A lysine set between a phenylalanine and a proline stands out on a strand near the N terminus of the target, the UPF0235 protein SAE02_22440 from Alphaproteobacteria. It offers a binder both a positive charge and a long hydrocarbon stem.

The target sequence is: MPFKPVADGVRIAVRLTPKASRNAIAGIASSGQGETVLKVMVTAVPEAGKANEALIKLLAKEWGIAKSSISLVAGATDRNKIVHVAGDAADLMARLSHGGVIRTDT

The starting binder is a nanobody (VHH): QVQLVESGGGLVQAGGSLRLSCAASERISRFVDMGWFRQAPGKEREFVAAIVLALGYTDYADSVKGRFTISRDNNKNTISLQMNSLKPEDTAVYYCAAAKEDVFFYRASWFDHWGQGTQVTVSS

Computed backbone of the complex, before any changes:
Amino acid sequence: MPFKPVADGVRIAVRLTPKASRNAIAGIASSGQGETVLKVMVTAVPEAGKANEALIKLLAKEWGIAKSSISLVAGATDRNKIVHVAGDAADLMARLSHGGVIRTDT
Amino acid sequence: QVQLVESGGGLVQAGGSLRLSCAASERISRFVDMGWFRQAPGKEREFVAAIVLALGYTDYADSVKGRFTISRDNNKNTISLQMNSLKPEDTAVYYCAAAKEDVFFYRASWFDHWGQGTQVTVSS
């Protein structure tokens, strides 16, 4: 699972594809060794932090949370990133699972 | 210096159970993540189970889900691994590991402190 609860929120493993045809959460993929990542596409270019800004904007929109609660904690210049979402870990884990990133009917 | 000491390993028949314990030389509340890894002869060390100590959140390798349970005991300053329905492929040296910062991927290189290991052997 690409989500991990921490004391002050949730950490998310993200593989970001910049210069994509659309802004979208593309699903969950295996990164090998039992690890998973959330695949995300943004139309923004990978320059001057634009793709990172688009990623945060997209996640905030898709999850219904404030952009200010989302930050990068690793991988600012790498397509493989760790994102932090600040908040109550239990509430965020429930919201992220229910909000279409992890489908209970699959 | 942080010391982690595993116990509870041994020889067991397939289908049997064992409970491993890991005692820490400092309070486990000083760690963010603790977990168990294992290494069979000729194989790389692989993830088994982890717990986020502040939250009690647990995660498991697919090969052990439903059979193994990681737990913590703050009073005894330990984590434990209850291993049920053991199979010959569970035979390995089991290592306790701890990290003082968040680990995100359960790879051995993300953990800072390690025990010396305890042998688990499951006979057919």
């Amino acid at each position: 699972m690409p989500f991990k609860p921490v004391a002050d929120g949730v950490r998310i493993a993200v593989r970001l594809t910049p210069k994509a045809s659309r802004n979208a959460i593309a699903g969950i993929a295996s990164s090998g060794q039992g690890e998973t990542v959330l695949k995300v596409m943004v139309t923004a270019v990978p320059e001057a932090g634009k793709a990172n800004e688009a990623l945060i904007k997209l996640l905030a929109k898709e999850w219904g949370i404030a952009k200010s609660s989302i930050s990068l904690v690793a991988g600012a210049t790498d397509r493989n990133k760790i994102v932090h979402v600040a908040g109550d870990a239990a509430d965020l884990m429930a919201r992220l699972s229910h909000g279409g990133v992890i489908r209970t009917d699959t | 210096q942080v010391q982690l000491v595993e116990s509870g390993g041994g020889l067991v028949q397939a289908g049997g159970s064992l409970r491993l314990s890991c005692a820490a030389s400092e309070r486990i509340s000083r760690f963010v993540d603790m977990g168990w890894f294992r290494q069979a002869p000729g194989k790389e060390r692989e993830f088994v189970a982890a717990i986020v100590l502040a939250l009690g959140y647990t995660d498991y390798a697919d090969s052990v889900k439903g059979r193994f349970t990681i737990s913590r005991d703050n009073n005894k300053n330990t984590i434990s691994l209850q291993m049920n329905s053991l199979k010959p492929e569970d035979t390995a040296v089991y290592y306790c590991a701890a990290a003082k910062e968040d680990v995100f991927f359960y790879r051995a290189s993300w953990f800072d402190h390690w025990g010396q290991g305890t042998q688990v052997t499951v006979s057919s």

All structures and binding effects here are computed, and nothing has been measured. Residues are numbered sequentially along each chain, not by an antibody scheme. Every swap is in the binder, and each mutant is built on and compared with the current lead, initially the starting design.

The first mutant combines Val52Ile and Ala54Arg in CDR2. Neither old residue has an assignable contact, because the starting design has no reliable placement on the target. The predicted effect is negative. The mutant cannot be placed either, so contacts offer no explanation.

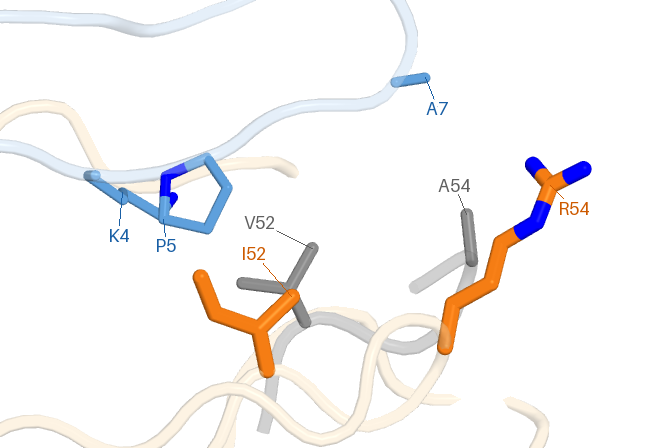
Val52Ile and Ala54Arg are shown with target Lys4, Pro5 and Ala7, with old side chains gray, new ones orange and target residues blue. In every panel, a dashed line is a polar contact in that particular model; some don't hold up in repeat predictions, and the text doesn't count them.

Val52Ile comes next on its own, adding one carbon to a valine with no known partner. It is predicted to bind worse. Its placement remains uncertain, but this swap evidently needs no help from Arg54 to set the design back.

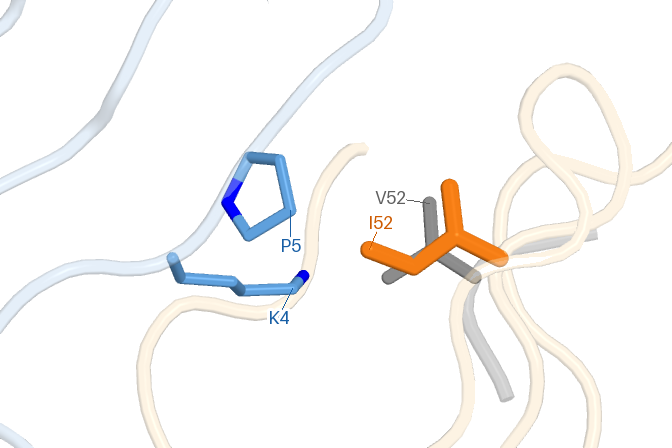
Val52Ile is shown with target Lys4 and Pro5.

Met34Phe in CDR1 and Leu55Phe in CDR2 put aromatic rings at two positions that likewise have no defined contacts. This mutant is predicted to bind far more tightly and becomes the current lead. It adopts a definite pose, with Phe55 against target Pro5, Val6 and Ala89, while Phe34 makes no consistent contact. A broad nonpolar ring plausibly suits that patch of small hydrophobic side chains. Phe34 may also help from within the nanobody, so the credit belongs to the pair.

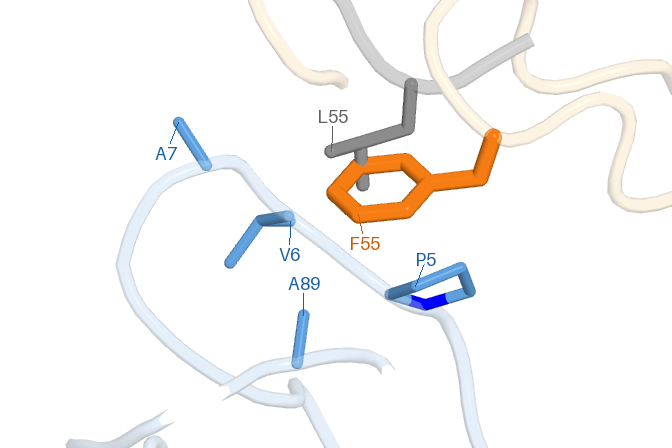
Leu55Phe is shown with target Pro5, Val6, Ala7 and Ala89.

Phe55His and Tyr57Ala alter that ring and a CDR2 neighbor. Tyr57 hydrogen-bonds to the backbone of target Phe3 and rests against target Pro5 and Met93. The calculation strongly disfavors the pair, and the binder loses its defined pose. Histidine is more polar than phenylalanine and alanine has little reach, so together they probably cover the hydrophobic patch poorly.

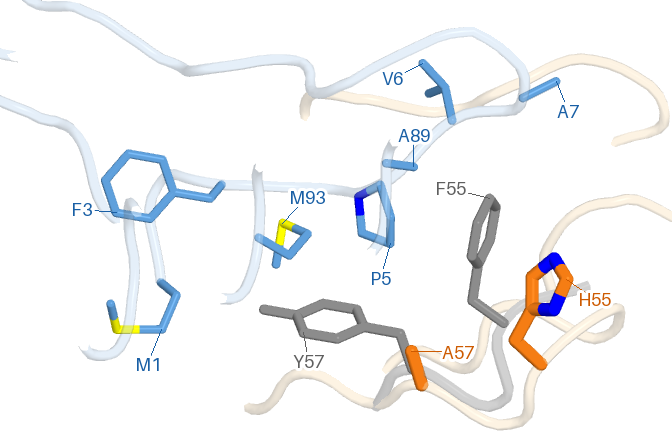
Phe55His and Tyr57Ala are overlaid on the earlier pose near target Phe3, Pro5, Val6, Ala89 and Met93.

Val52Met changes a residue that now touches target Lys4, while Tyr57Leu replaces the tyrosine spanning target Phe3, Pro5 and Met93. Predicted binding is much weaker. No dependable pose emerges. Leucine keeps hydrophobic character without the flat ring or hydroxyl, and methionine may be too long for position 52; either could be responsible.

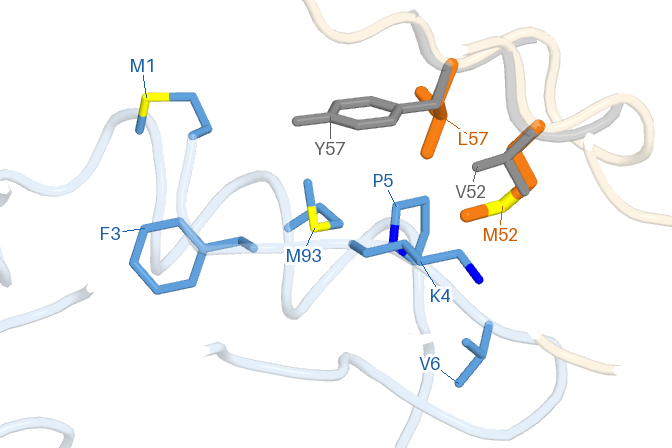
Tyr57Leu and Val52Met are overlaid on the earlier pose near target Phe3, Lys4, Pro5 and Met93.

Phe55Val with Tyr57Gln exchanges both rings around target Pro5 for a small branched side chain and an amide. The mutant is far inferior by the score and cannot be placed with confidence. Glutamine can form hydrogen bonds, but the pair presumably offers too little nonpolar surface.

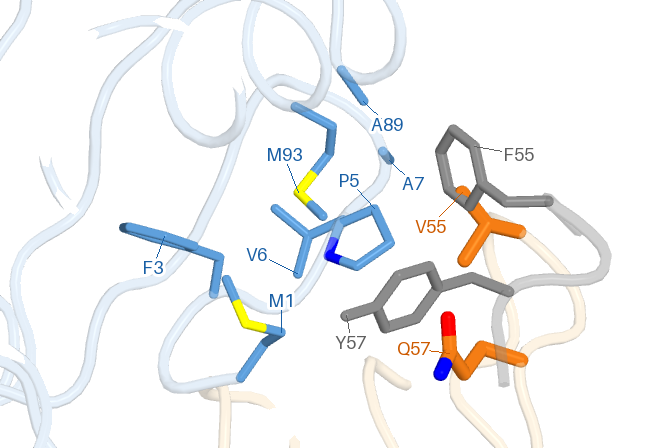
Phe55Val and Tyr57Gln are shown with target Phe3, Pro5, Val6, Ala89 and Met93.

In CDR3, Val103Pro is paired with Phe104Met. The backbone of Val103 hydrogen-bonds to target Lys4, and Phe104 lies against target Arg11, Ala74 and Ile82. The predicted effect is positive, and both swaps enter the current lead. The Pro103 backbone bonds to target Lys4 and Arg11, while Met104 makes a backbone hydrogen bond to that arginine and touches both it and target Ile82. Binder Asp102 trades its contact with target Val6 for a salt bridge to target Arg11. Proline may hold the loop in a shape that presents oxygen atoms to the two basic residues, with flexible methionine accommodating the shift, though neither swap is tested alone.

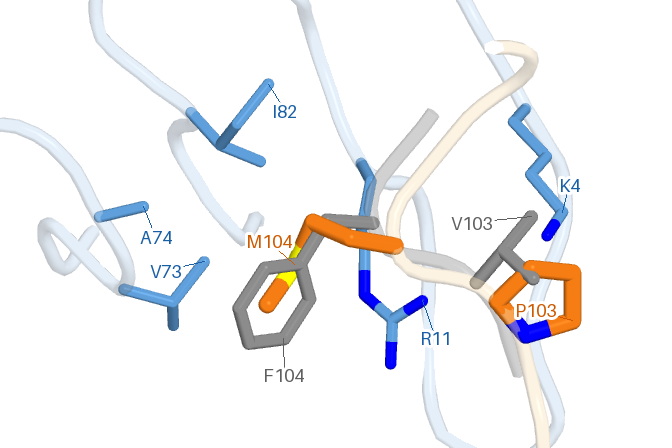
Phe104Met and Val103Pro are shown with target Lys4, Arg11, Val73, Ala74 and Ile82.

Asp59Gln in CDR2 comes with Tyr106Thr in CDR3. Asp59 touches target Met1 and hydrogen-bonds to its backbone, and Tyr106 leans on target Lys4. This mutant is predicted to bind far worse. It has no settled pose. Threonine may be too short to flank the lysine, or the longer glutamine may fit poorly at the target's N terminus.

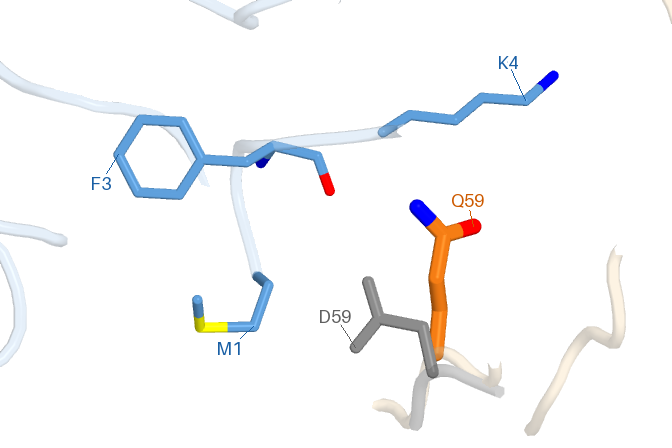
Asp59Gln is overlaid on the earlier pose near target Met1, Phe3 and Lys4.

Phe55Tyr adds a hydroxyl to the ring on target Pro5, Val6 and Ala89, and Tyr57Ser shortens the residue that reaches target Phe3 and Met93. The predicted effect is strongly negative, leaving the binder's position unresolved. Serine probably cannot span the distance that tyrosine does, and the new hydroxyl at 55 may lack a polar partner.

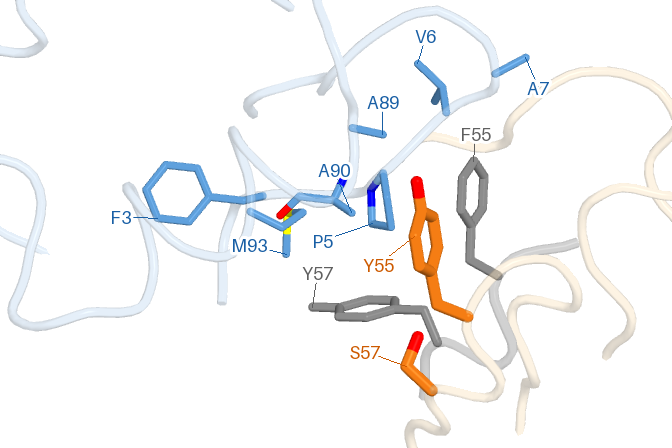
Phe55Tyr and Tyr57Ser are shown with target Phe3, Pro5, Val6, Ala89 and Met93.

Phe55Leu and Phe105Leu turn two rings into leucines. Phe55 covers the patch around target Pro5, while Phe105 in CDR3 reaches across target Pro2, Phe3, Lys4, Arg11, Ile12 and Ala13. The pair is heavily disfavored by the calculation. A pose survives, in which Leu55 keeps target Pro5 and Val6 but misses Ala89, and Leu105 meets only target Ala13 and Ile82. Binder Pro103 gains packing against target Lys4, but binder Tyr57 loses its hydrogen bond, and framework residues Phe47 and Ala61 leave target Gly34. The contacts change most at 105, suggesting that its ring helps seat the whole binder, although Leu55 may share the blame.

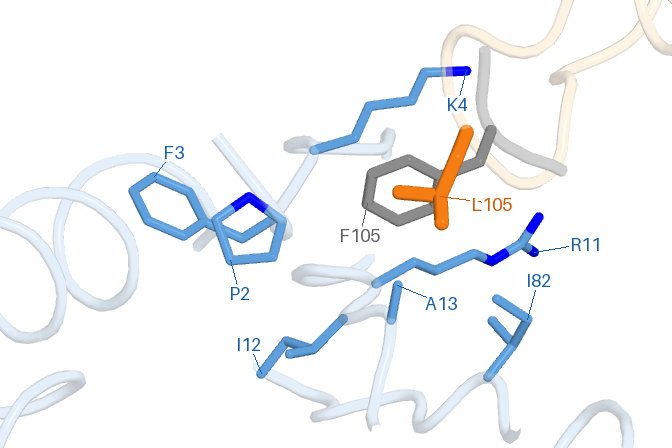
Phe105Leu is shown with target Pro2, Phe3, Lys4, Arg11, Ile12, Ala13 and Ile82.

Asp33Ser and Tyr57Gln replace a CDR1 aspartate that forms a salt bridge with target Lys4 and the tyrosine beside target Pro5 and Met93. The mutant is predicted to bind much more weakly. No reliable complex is found. Serine cannot balance the lysine's charge, but glutamine at 57 also appears in an earlier setback, so the salt bridge's own worth stays uncertain.

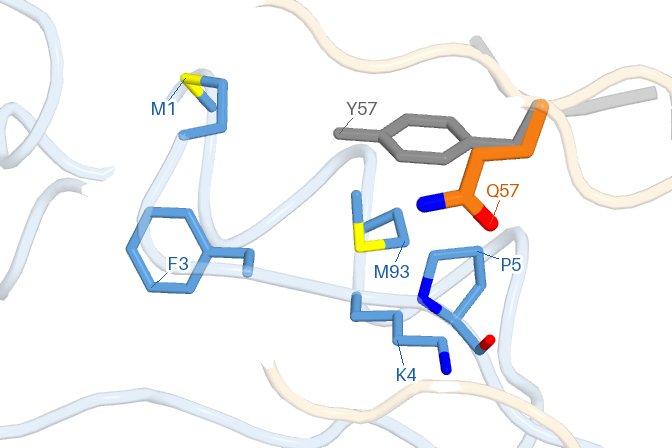
Tyr57Gln is overlaid on the earlier pose near target Phe3, Lys4, Pro5 and Met93.

Phe55Leu with Tyr57Phe keeps both partners of target Pro5 hydrophobic, while removing the hydroxyl that can bond to the backbone of target Phe3. By the score it is far inferior, and its placement is unclear. Hydrophobicity alone seems insufficient here; the leucine's shape, the missing hydroxyl or both may matter.

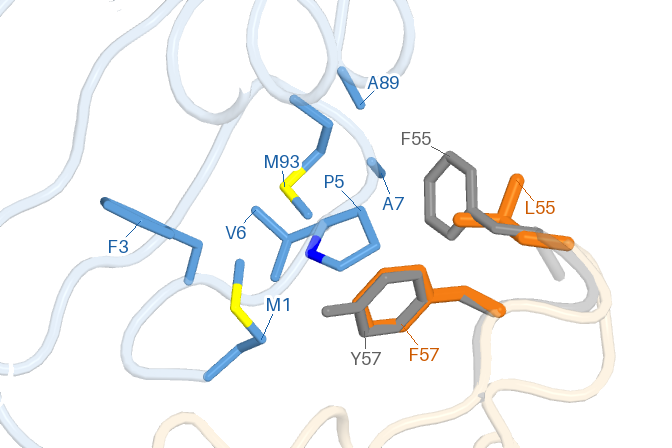
Phe55Leu and Tyr57Phe are overlaid on the earlier pose near target Phe3, Pro5, Ala89 and Met93.

Asp102Val and Arg107Lys both lie in CDR3. Asp102 forms salt bridges with target Lys4 and Arg11, whereas Arg107 only grazes target Glu35. The predicted effect is large and negative, with no stable placement. Since the swap at 107 preserves the charge at a marginal contact, removing the carboxylate shared by two positive side chains is the likelier cause.

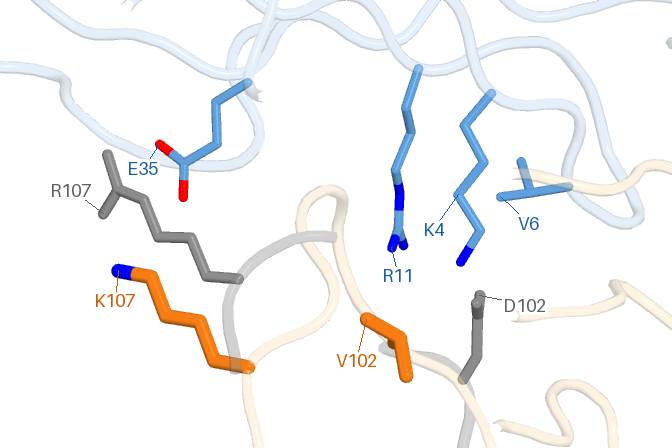
Asp102Val and Arg107Lys are shown with target Lys4, Val6, Arg11 and Glu35.

Ala54Arg is now tried alone, at a CDR2 position with no persistent target contact. It is predicted to bind better and joins the current lead. Arg54 reaches target Ala7 without forming a salt bridge, so the gain may come from its length, which extends the edge of the interface. In the first mutant, any such benefit was perhaps hidden by Val52Ile or by the lack of a defined pose.

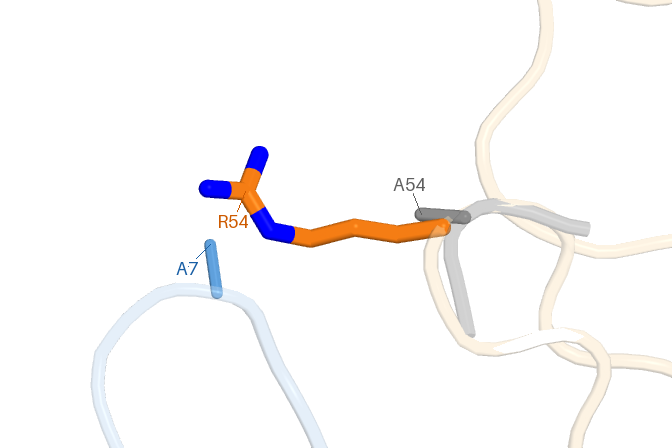
Ala54Arg is shown with target Ala7.

Tyr57Thr changes only the tyrosine that bonds to target Phe3 and covers target Pro5 and Met93. The calculation disfavors it. Of those partners, Thr57 retains just Pro5. Elsewhere, binder Arg107 gains a salt bridge to target Glu35, and binder Glu44 parts from target Gln33. This single swap shows that tyrosine is preferred in its own right, probably because it reaches from the target's strand to the helix carrying Met93.

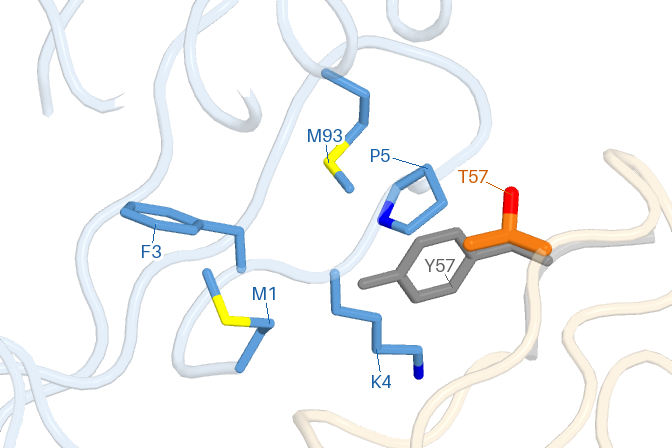
Tyr57Thr is shown with target Met1, Phe3, Lys4, Pro5 and Met93.

Phe105Val and Trp110Thr put small branched residues in place of two CDR3 aromatics. Both rings touch target Ile82, and Phe105 also spans target Pro2 to Lys4 and Arg11 to Ala13. The mutant is predicted to bind far more weakly, and its pose is indeterminate. This agrees with a need for a broad ring at 105, though the loss of tryptophan may contribute.

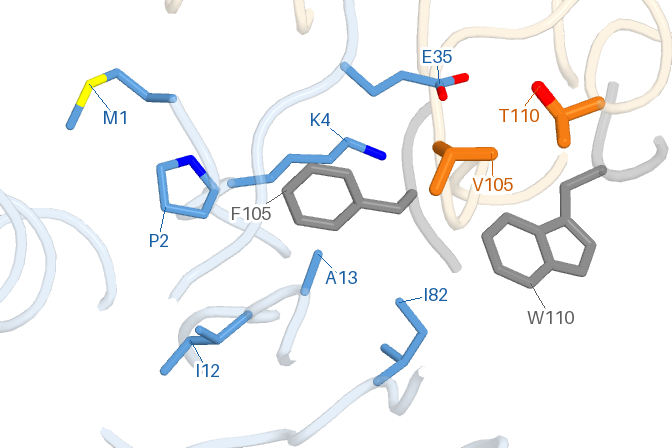
Phe105Val and Trp110Thr are shown with target Pro2, Lys4, Ile12, Ala13 and Ile82.

Phe55Ile and Asp59Asn change the ring now lying on target Pro5, Val6, Ala7 and Ala89 and the aspartate bonded to target Met1. Predicted binding is essentially unchanged, so the current lead stays. Asn59 keeps the hydrogen bond, suggesting that this contact needs no charge, while Ile55 touches only target Pro5. Binder Val52 shifts from target Lys4 to Pro5, binder Asp102 gains a hydrogen bond to the backbone of target Ala7, and binder Pro103 settles against target Lys4. Binder Tyr57 loses its hydrogen bond, and binder Glu44 its contact with target Gln33. The gains may offset the losses, and neither a ring at 55 nor the bond from Tyr57 appears indispensable.

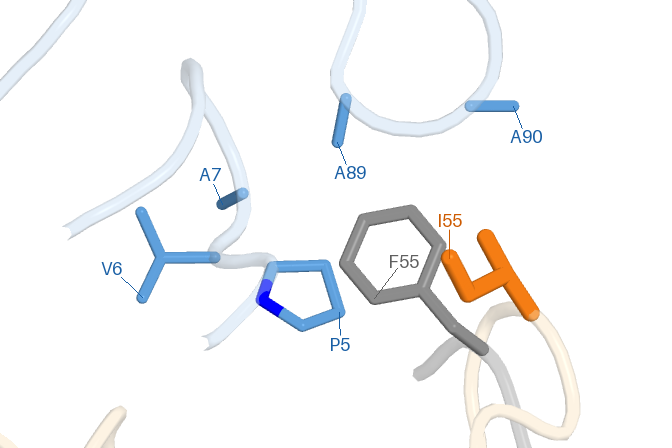
Phe55Ile is shown with target Pro5, Val6, Ala7, Ala89 and Ala90.

The best design overall carries Met34Phe, Ala54Arg, Leu55Phe, Val103Pro and Phe104Met. It is predicted to bind far better than the start, with a confidently modelled interface.

Its sequence is: QVQLVESGGGLVQAGGSLRLSCAASERISRFVDFGWFRQAPGKEREFVAAIVLRFGYTDYADSVKGRFTISRDNNKNTISLQMNSLKPEDTAVYYCAAAKEDPMFYRASWFDHWGQGTQVTVSS

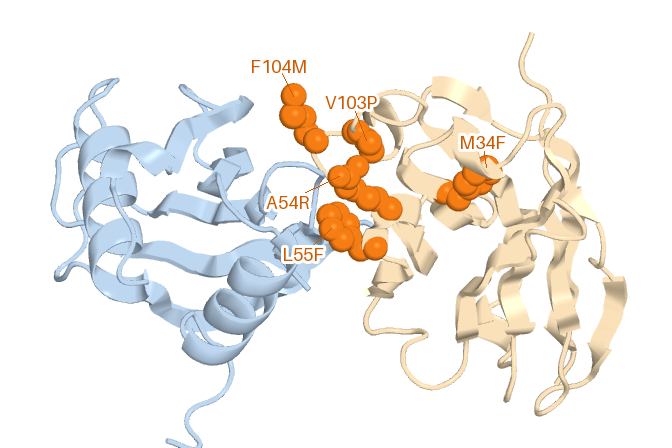
The final complex shows the target in pale blue and the binder in pale orange, with side chains that differ from the start as orange spheres.

The predictions favor a binder that surrounds target Lys4. Acidic side chains at binder positions 33 and 102 meet its charge, Val52 and Tyr106 flank it, and the Pro103 backbone bonds to it, while Asp102 also pairs with target Arg11. Proline at 103 is favored together with methionine at 104, which in the final model touches target Val73 and Ile82. The nanobody's framework adds contacts to target Gln33 and Gly34, although no swap tests these directly.

Beside this charged center, the predictions favor broad nonpolar coverage: binder Phe105 across the target's strands at Phe3 and Ile12, Trp110 on target Ile82, and Tyr57 over target Pro5 and Met93. Position 55 suits phenylalanine, with isoleucine tolerated alongside Asn59. At the edges, arginine at 54 reaches target Ala7, and a short hydrogen-bonding residue at 59 meets target Met1. The changes to avoid are replacing Tyr57, enlarging Val52, shrinking the aromatics at 105, 106 and 110, and removing the acids at 33 and 102. Only the first two warnings have support from single swaps, and the rest are inferred from pairs.